# Reading a minibinder interface on a Staphylococcus regulator

Target, a Staphylococcus regulator or possibly one domain of it: MDNKQVLNVESIFYYESNRKKIISELKKQHSLKLNDILFLYHLKSTNSRRISLHKVKQSIDFSLMEIHKSLTTLTEKNMAELLKSFDSIQKNVLGSN

Starting binder, an 81-residue minibinder: SSNLTVDEAVEFIRSVLEVAGDKVENFAIALKFALSQIEETEDEEERRELRRRLRRILRRRYRGNPRLLREAARVIREYYQ

Folding the sequences together gives this model.
């Protein structure tokens, strides 16, 4: 588990096409790399009081250097605005299905 | 997330807060992330020590910034309510 990138398998498994659309739109709108998007998703999960940390524990295995790099990128692009954009994109993708 | 000593975890937390800068919203997000890393720590004694060290970092680093200190208090209060 710790040697692989771990995502919330439950959500991704049931929404594979939606996951691809959400990632594609985040890359397009914000020029984010895949690792930045996965870290942004992790931040979204840890900032929600209602998400069980146990279910998110299959989290991405980032090195400290990768975490710092992603935090720097997300901060430069305003993390709060990126989280709002993530939520909007997710709702639009799920609502259009 | 990793097998850090307490001192290494403290330095990581300090750098996370530093990278987030002074924007209140980014600071709040970074602080919540730091709290999640602390609470994911399995050892109870280490977890308690990390909580104490985080509060010390906040008081010392942001001594002249009452806006961020108020936000830190709000974030911590909400995290543990």
């Amino acid at each position: 588990m710790d040697n692989k990138q771990v995502l919330n398998v439950e959500s991704i498994f049931y929404y594979e096409s939606n996951r691809k659309k959400i990632i594609s739109e985040l890359k397009k709108q914000h020029s984010l790399k895949l690792n930045d998007i996965l870290f942004l998703y992790h931040l979204k999960s840890t900032n929600s009081r209602r998400i069980s940390l146990h279910k998110v524990k299959q989290s991405i295995d980032f090195s400290l250097m990768e975490i710092h790099k992603s935090l720097t990128t997300l901060t430069e692009k305003n993390m709060a605005e990126l989280l709002k954009s993530f939520d909007s994109i997710q709702k639009n993708v799920l609502g259009s299905n | 997330s990793s097998n850090l000593t307490v001192d290494e975890a403290v330095e990581f937390i300090r750098s996370v807060l530093e990278v987030a800068g002074d924007k209140v919203e980014n600071f709040a997000i970074a602080l919540k992330f730091a709290l999640s890393q602390i609470e994911e720590t399995e050892d109870e004694e280490e977890r308690r020590e990390l909580r104490r060290r985080l509060r010390r970092i906040l008081r010392r680093r942001y001594r002249g910034n009452p806006r961020l200190l108020r936000e830190a208090a709000r974030v911590i209060r909400e995290y543990y309510q």

The target site is mostly helical. Its nonpolar residues are F39, L43, L53, V56, L64, M65, I67, L71, L74, M79 and A80, with the more polar H54, K57, H68, T72 and T75 among them. A loop supplies S48, R49, R50, I51 and S52.

All structures and outcomes here are computed, and none has been measured in an experiment. Every mutation is in the binder, and each round is compared with the best design so far, called the reference.

## Round 1: S15G, V16F, K23N and Q37L

Positions 15 and 16 lie in helix 1, 23 in a loop and 37 in helix 2. The starting design has no reliable placement on the target, so the old residues have no contacts to describe.

Predicted binding is improved, and this variant becomes the reference. F16 rests against the target's I67, H68 and L71, and L37 meets its L53 and L64. G15 just grazes the target's H68, while N23 has no consistent partner. Added hydrophobic surface facing nonpolar residues is a plausible reason, though the mutations arrive together and none can take the credit alone.

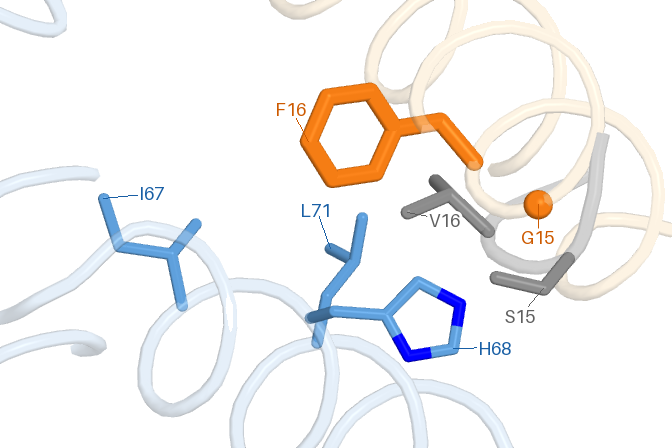
V16F and S15G beside the target's I67, H68 and L71, with old side chains gray, new ones orange and target residues blue. Here and below, any dashes link polar atoms that lie close in one sampled model; the text counts only contacts that most of the models share.

## Round 2: Q81D

Q81, the binder's last residue, has a backbone hydrogen bond with the target's R49.

Predicted binding is essentially unchanged, so the reference stays. D81 keeps that bond, while binder F33 loses touch with the target's L71. An acid near an arginine might look attractive, but no salt bridge appears, and a backbone interaction need not depend on the side chain.

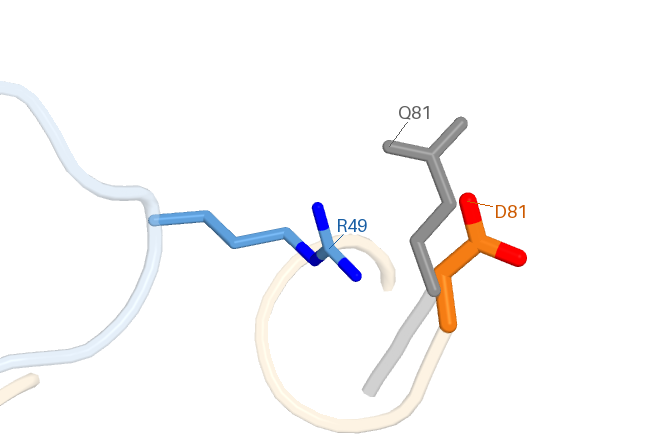
Q81D with the target's R49.

## Round 3: F33Y

F33 in helix 2 sits among the target's F39, L43, I51, L53, I67 and L71.

Predicted binding is sharply reduced, and the binder no longer has a dependable pose. Tyrosine adds only a hydroxyl, but these surroundings are hydrophobic. The likely trouble is burying a polar group without a hydrogen-bond partner, or finding room for the longer side chain.

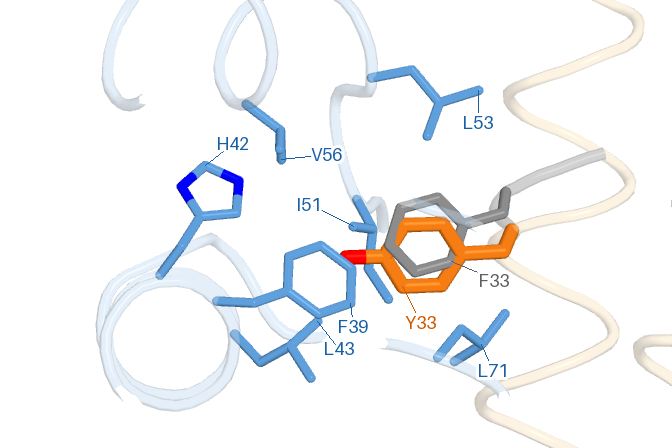
F33Y amid the target's F39, L43, I51, L53, V56 and L71.

## Round 4: N26L

N26, also in helix 2, lies against the target's T75.

With leucine, predicted binding is reduced and the mutation is dropped. The placement becomes too uncertain to read contacts from. Leucine may be a poor shape for the space, but that is only an inference.

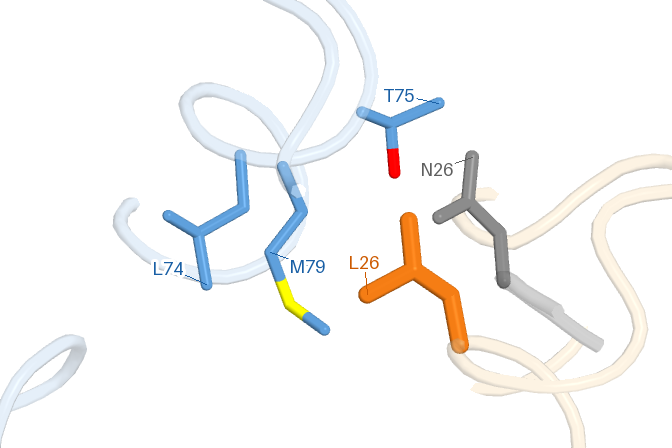
N26L near the target's L74, T75 and M79.

## Round 5: N26V

The same asparagine, touching the target's T75, is now replaced by valine.

Predicted binding is greatly improved, giving a new reference. V26 contacts the target's L74, and its neighbors adjust. Binder F16 reaches the target's L64, I29 reaches L43, and V19 trades packing on T75 for a backbone hydrogen bond to it. Binder F33 gives up the target's L43 and L71.

Hydrophobicity alone cannot explain this, given the leucine result. Valine is shorter and branches closer to the backbone, which probably lets it supply nonpolar surface while the helices settle closely together.

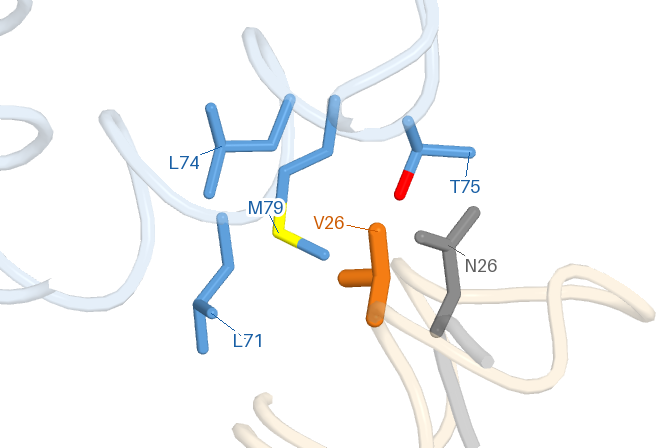
N26V with the target's L71, L74, T75 and M79.

## Round 6: F12L, V19A, A30M and F33L

In helix 1, F12 covers the target's L64 and M65, while V19 meets H68, L71 and T72 and has its backbone bond to T75. In helix 2, A30 brushes the target's L71, and F33 contacts F39, I51, L53, V56 and I67.

Predicted binding is heavily reduced, with no trustworthy pose left. Two aromatic rings give way to smaller leucines, which could leave gaps, and methionine may crowd position 30. The individual effects cannot be separated.

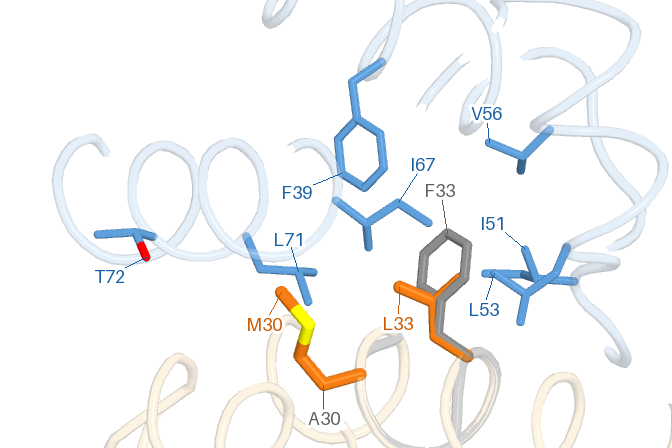
F33L and A30M laid onto the reference pose, near the target's F39, I51, L53, V56, I67 and L71.

## Round 7: D43S

Binder D43 is in the loop after helix 2 and makes no lasting contact with the target.

Predicted binding is about unchanged, and the reference is kept. Serine makes no lasting contact either, so removing this charge appears to matter little to the interface.

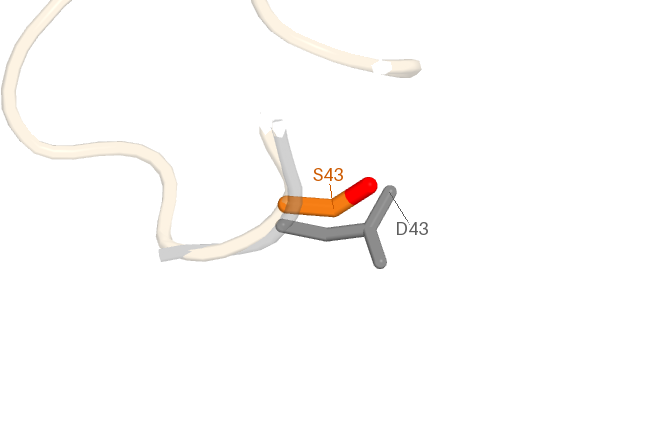
D43S, with no target residue near enough to draw.

## Round 8: F12L, F16L, F33N and E78M

F12 lies on the target's L64 and M65, F16 on L64, I67, H68 and L71, and F33 in the hydrophobic patch around I51 and L53. Binder E78, in helix 4, rests against the target's R49 and has a backbone hydrogen bond with it.

Predicted binding is severely reduced, and no clear pose emerges. Losing three interface rings at once probably strips out much of the packing, and asparagine puts a polar amide among nonpolar residues. Any separate effect of E78M is hidden.

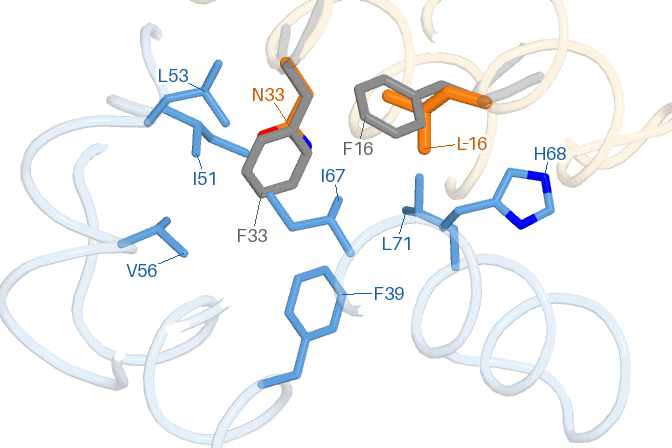
F33N and F16L laid onto the reference pose, with the target's F39, I51, L53, I67, H68 and L71.

## Round 9: V19A and E44P

V19 touches the target's H68, L71 and T72, with a backbone bond to T75. E44, in helix 3, has no regular target contact.

The pair improves predicted binding and is carried forward in a new reference. A19 loses the target's H68 but keeps the rest, and binder A30 now packs properly against the target's L71. P44 stays clear of the interface.

The smaller residue at 19 may allow a closer approach, or proline may stiffen the start of helix 3. Either could contribute. V19A was also part of round 6, a reminder that a group's result is no verdict on each member.

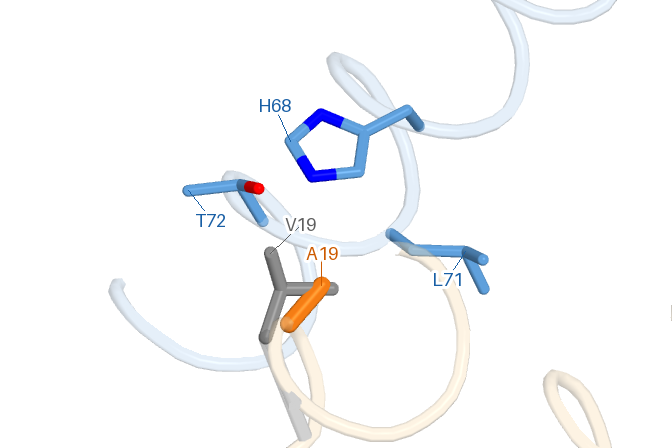
V19A beside the target's H68, L71 and T72.

## Round 10: S1L and F16H

S1, at the binder's N terminus, only skims the target's K57. F16 spans the target's L64, I67, H68 and L71.

The result is greatly reduced predicted binding and an unresolved pose. Histidine keeps a ring, but a smaller and more polar one, which probably suits this largely nonpolar surface poorly. That makes F16H the likelier cause, although S1L is not ruled out.

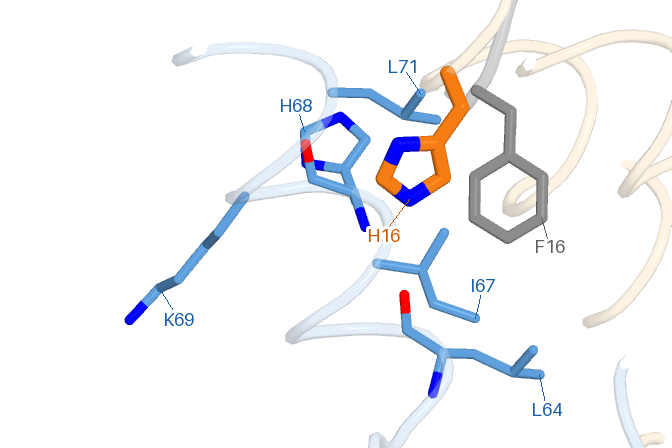
F16H laid onto the reference pose, near the target's L64, I67, H68 and L71.

## Round 11: F16Y and I29M

F16 has the same partners as in the last round. I29, in helix 2, nestles among the target's L43, I51, L71 and M79.

Predicted binding is strongly reduced, and the binder cannot be placed with confidence. The tyrosine hydroxyl may be hard to accommodate, and flexible methionine may fill the space less well than branched isoleucine. Both changes look conservative, yet at least one, or their combination, is costly.

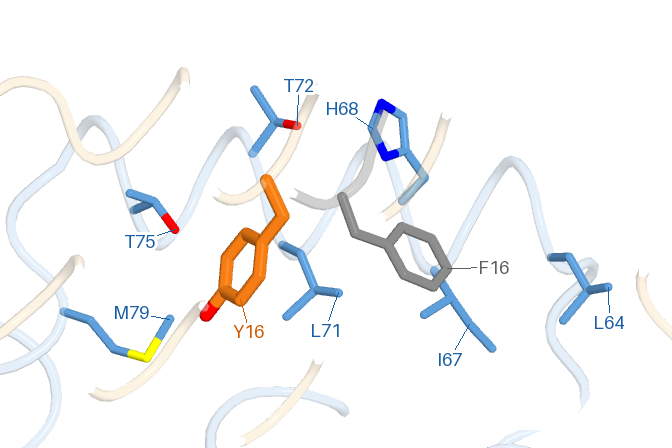
F16Y with the target's L64, I67, H68, L71 and T72.

## Round 12: V26A and A30N

In the current reference, V26 contacts the target's L71, L74 and M79. A30, one helical turn along, also meets the target's L71.

Predicted binding is much reduced, although a pose remains. A26 makes only glancing contact with the target's T75 and M79, while N30 still meets L71. Binder F16 loses the target's L64, I29 loses I51 and L71, and F33 picks up L43 and L71.

Alanine may be too small to fill valine's place, and asparagine brings a larger, polar group against a leucine. Either could shift the packing.

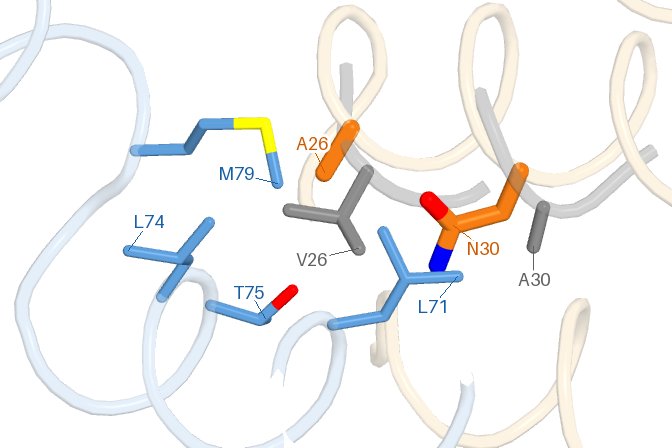
V26A and A30N beside the target's L71, L74, T75 and M79.

## Round 13: F16Y, A20V, A30G and E40R

F16 sits on the target's L64, I67, H68 and L71, A20 lightly touches T75, and A30 meets L71. Binder E40, in helix 2, hydrogen-bonds to the target's S52 and to the backbone of L53 and H54, and also leans on L53.

Here predicted binding is steeply reduced, with no reliable pose. Arginine cannot replace a carboxylate as a hydrogen-bond acceptor, and glycine removes a packing methyl while tending to weaken a helix. With F16Y and A20V also present, the blame cannot be assigned.

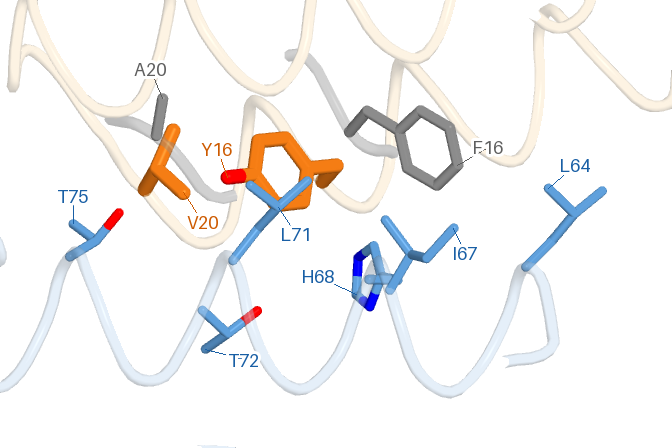
F16Y and A20V laid onto the reference pose, near the target's I67, H68, L71, T72 and T75.

## Round 14: V26N

This mutation restores the starting residue in place of the valine that contacts the target's L71, L74 and M79.

Predicted binding is reduced by a wide margin. N26 returns to the target's T75. As in round 12, binder F16 loses the target's L64, and I29 loses I51 and L71. New contacts from binder E25, F33 and E40 to the target's A80, L43 and H54, respectively, do not compensate.

This single change supports round 5 from the opposite direction. Valine seems to help seat both helices, beyond making its own contacts.

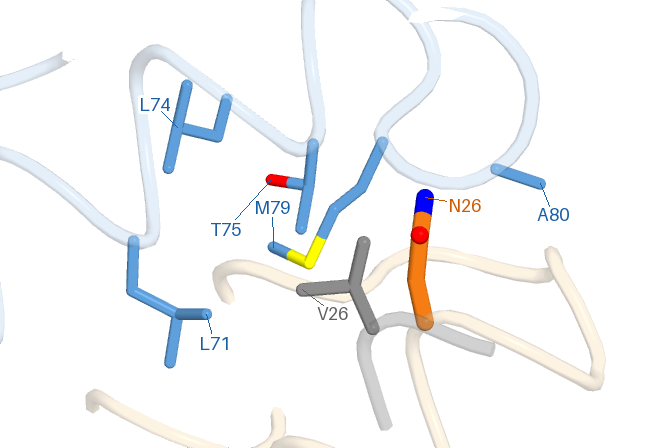
V26N with the target's L71, L74, T75, M79 and A80.

## Round 15: L4E, F12L, A20S and E40Q

L4, in the binder's opening loop, joins F12 on the target's L64, and F12 also covers M65. A20 grazes the target's T75, and E40 bonds to its S52, L53 and H54.

Predicted binding is drastically reduced, and the pose is lost. A charge at 4 and a smaller residue at 12 could both weaken packing around the target's L64. Glutamine keeps glutamate's shape but is a weaker acceptor. These explanations, and any role for A20S, remain entangled.

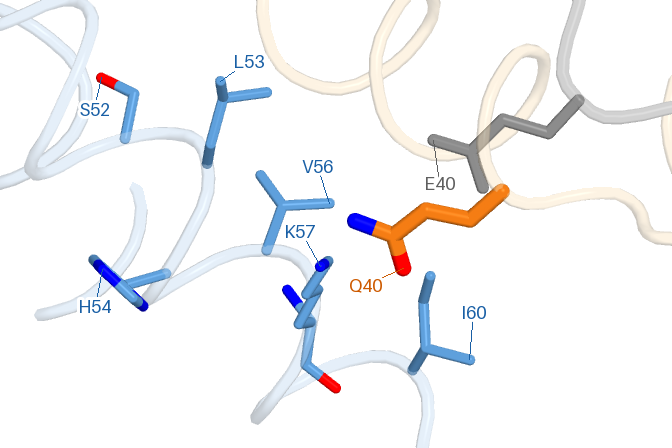
E40Q beside the target's S52, L53, H54, V56 and K57.

## Round 16: F33V and Y79F

F33 contacts the target's F39, I51, L53, V56 and I67. Binder Y79, in helix 4, lies against the target's R50 and has a backbone hydrogen bond with it.

A large reduction in predicted binding follows. F79 keeps both interactions, whereas V33 reaches only the target's I51. Binder S36, E40 and E78 lose hydrogen bonds to the target's L53, S52 and R49, respectively, although K32 gains packing on S48 and E40 on H54.

Valine probably underfills the pocket and unsettles the polar contacts nearby. The contacts point to F33V, but it is not tested alone.

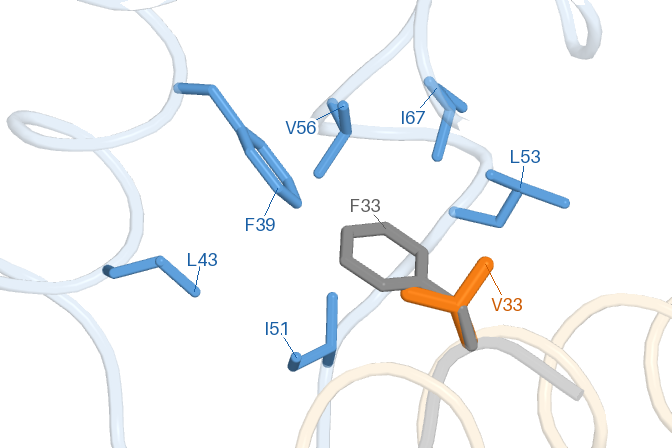
F33V amid the target's F39, L43, I51, L53, V56 and I67.

## Round 17: A19W, F33K, L37A and Y80H

A19 fits against the target's L71 and T72, with a backbone bond to T75. F33 occupies its hydrophobic pocket, L37 touches the target's L53, and binder Y80 brushes the target's R50.

Predicted binding is very much reduced, leaving no credible pose. Tryptophan is probably too bulky at 19, lysine would bury a charge at 33, and alanine offers less packing at 37. No single mutation can be held responsible.

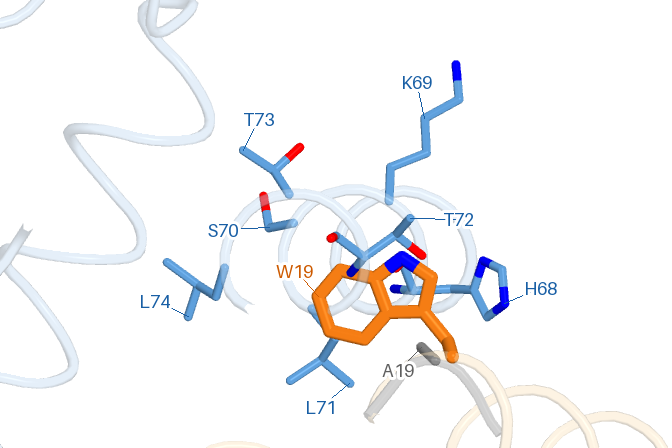
A19W laid onto the reference pose, near the target's H68, L71, T72 and L74.

## The resulting design

The best design overall is the round 9 reference: SSNLTVDEAVEFIRGFLEAAGDNVEVFAIALKFALSLIEETEDPEERRELRRRLRRILRRRYRGNPRLLREAARVIREYYQ

It carries S15G, V16F, V19A, K23N, N26V, Q37L and E44P. Its predicted binding is greatly improved over the start, and its interface is modelled with confidence.

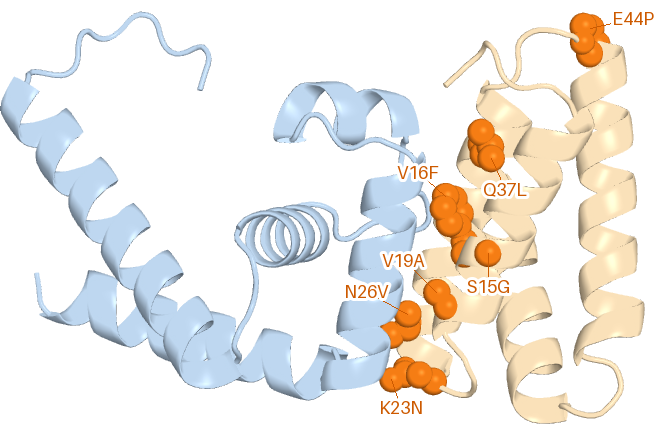
The final complex, with the target pale blue, the binder pale orange and side chains that differ from the start as orange spheres.

## What this target wants from a binder

The predictions favor closely fitted hydrophobic side chains on helices 1 and 2. The clearest evidence is for valine at binder position 26, against the target's L71, L74 and M79, and phenylalanine at 33, among its F39, I51, L53, V56 and I67. Single mutations argue against asparagine or leucine at 26 and tyrosine at 33.

Grouped mutations, which are weaker evidence, favor keeping binder F12 and F16 along the target helix from L64 to L71, with L4, I29 and L37 completing the nonpolar face. Small residues, G15, A19 and A30, suit the places where the helices approach closely.

Around the target's loop, the modelled interface relies on hydrogen bonds. Binder K32, S36 and E40 bond to the target's backbone between S48 and H54, while E78 and Y79 make backbone bonds with its R49 and R50. The substitutions tried at binder positions 43 and 81 make little difference.

Overall, the predictions advise against shrinking the interface phenylalanines, putting polar or charged groups into the hydrophobic face, adding bulk at its tight spots, or giving up the carboxylate at binder position 40.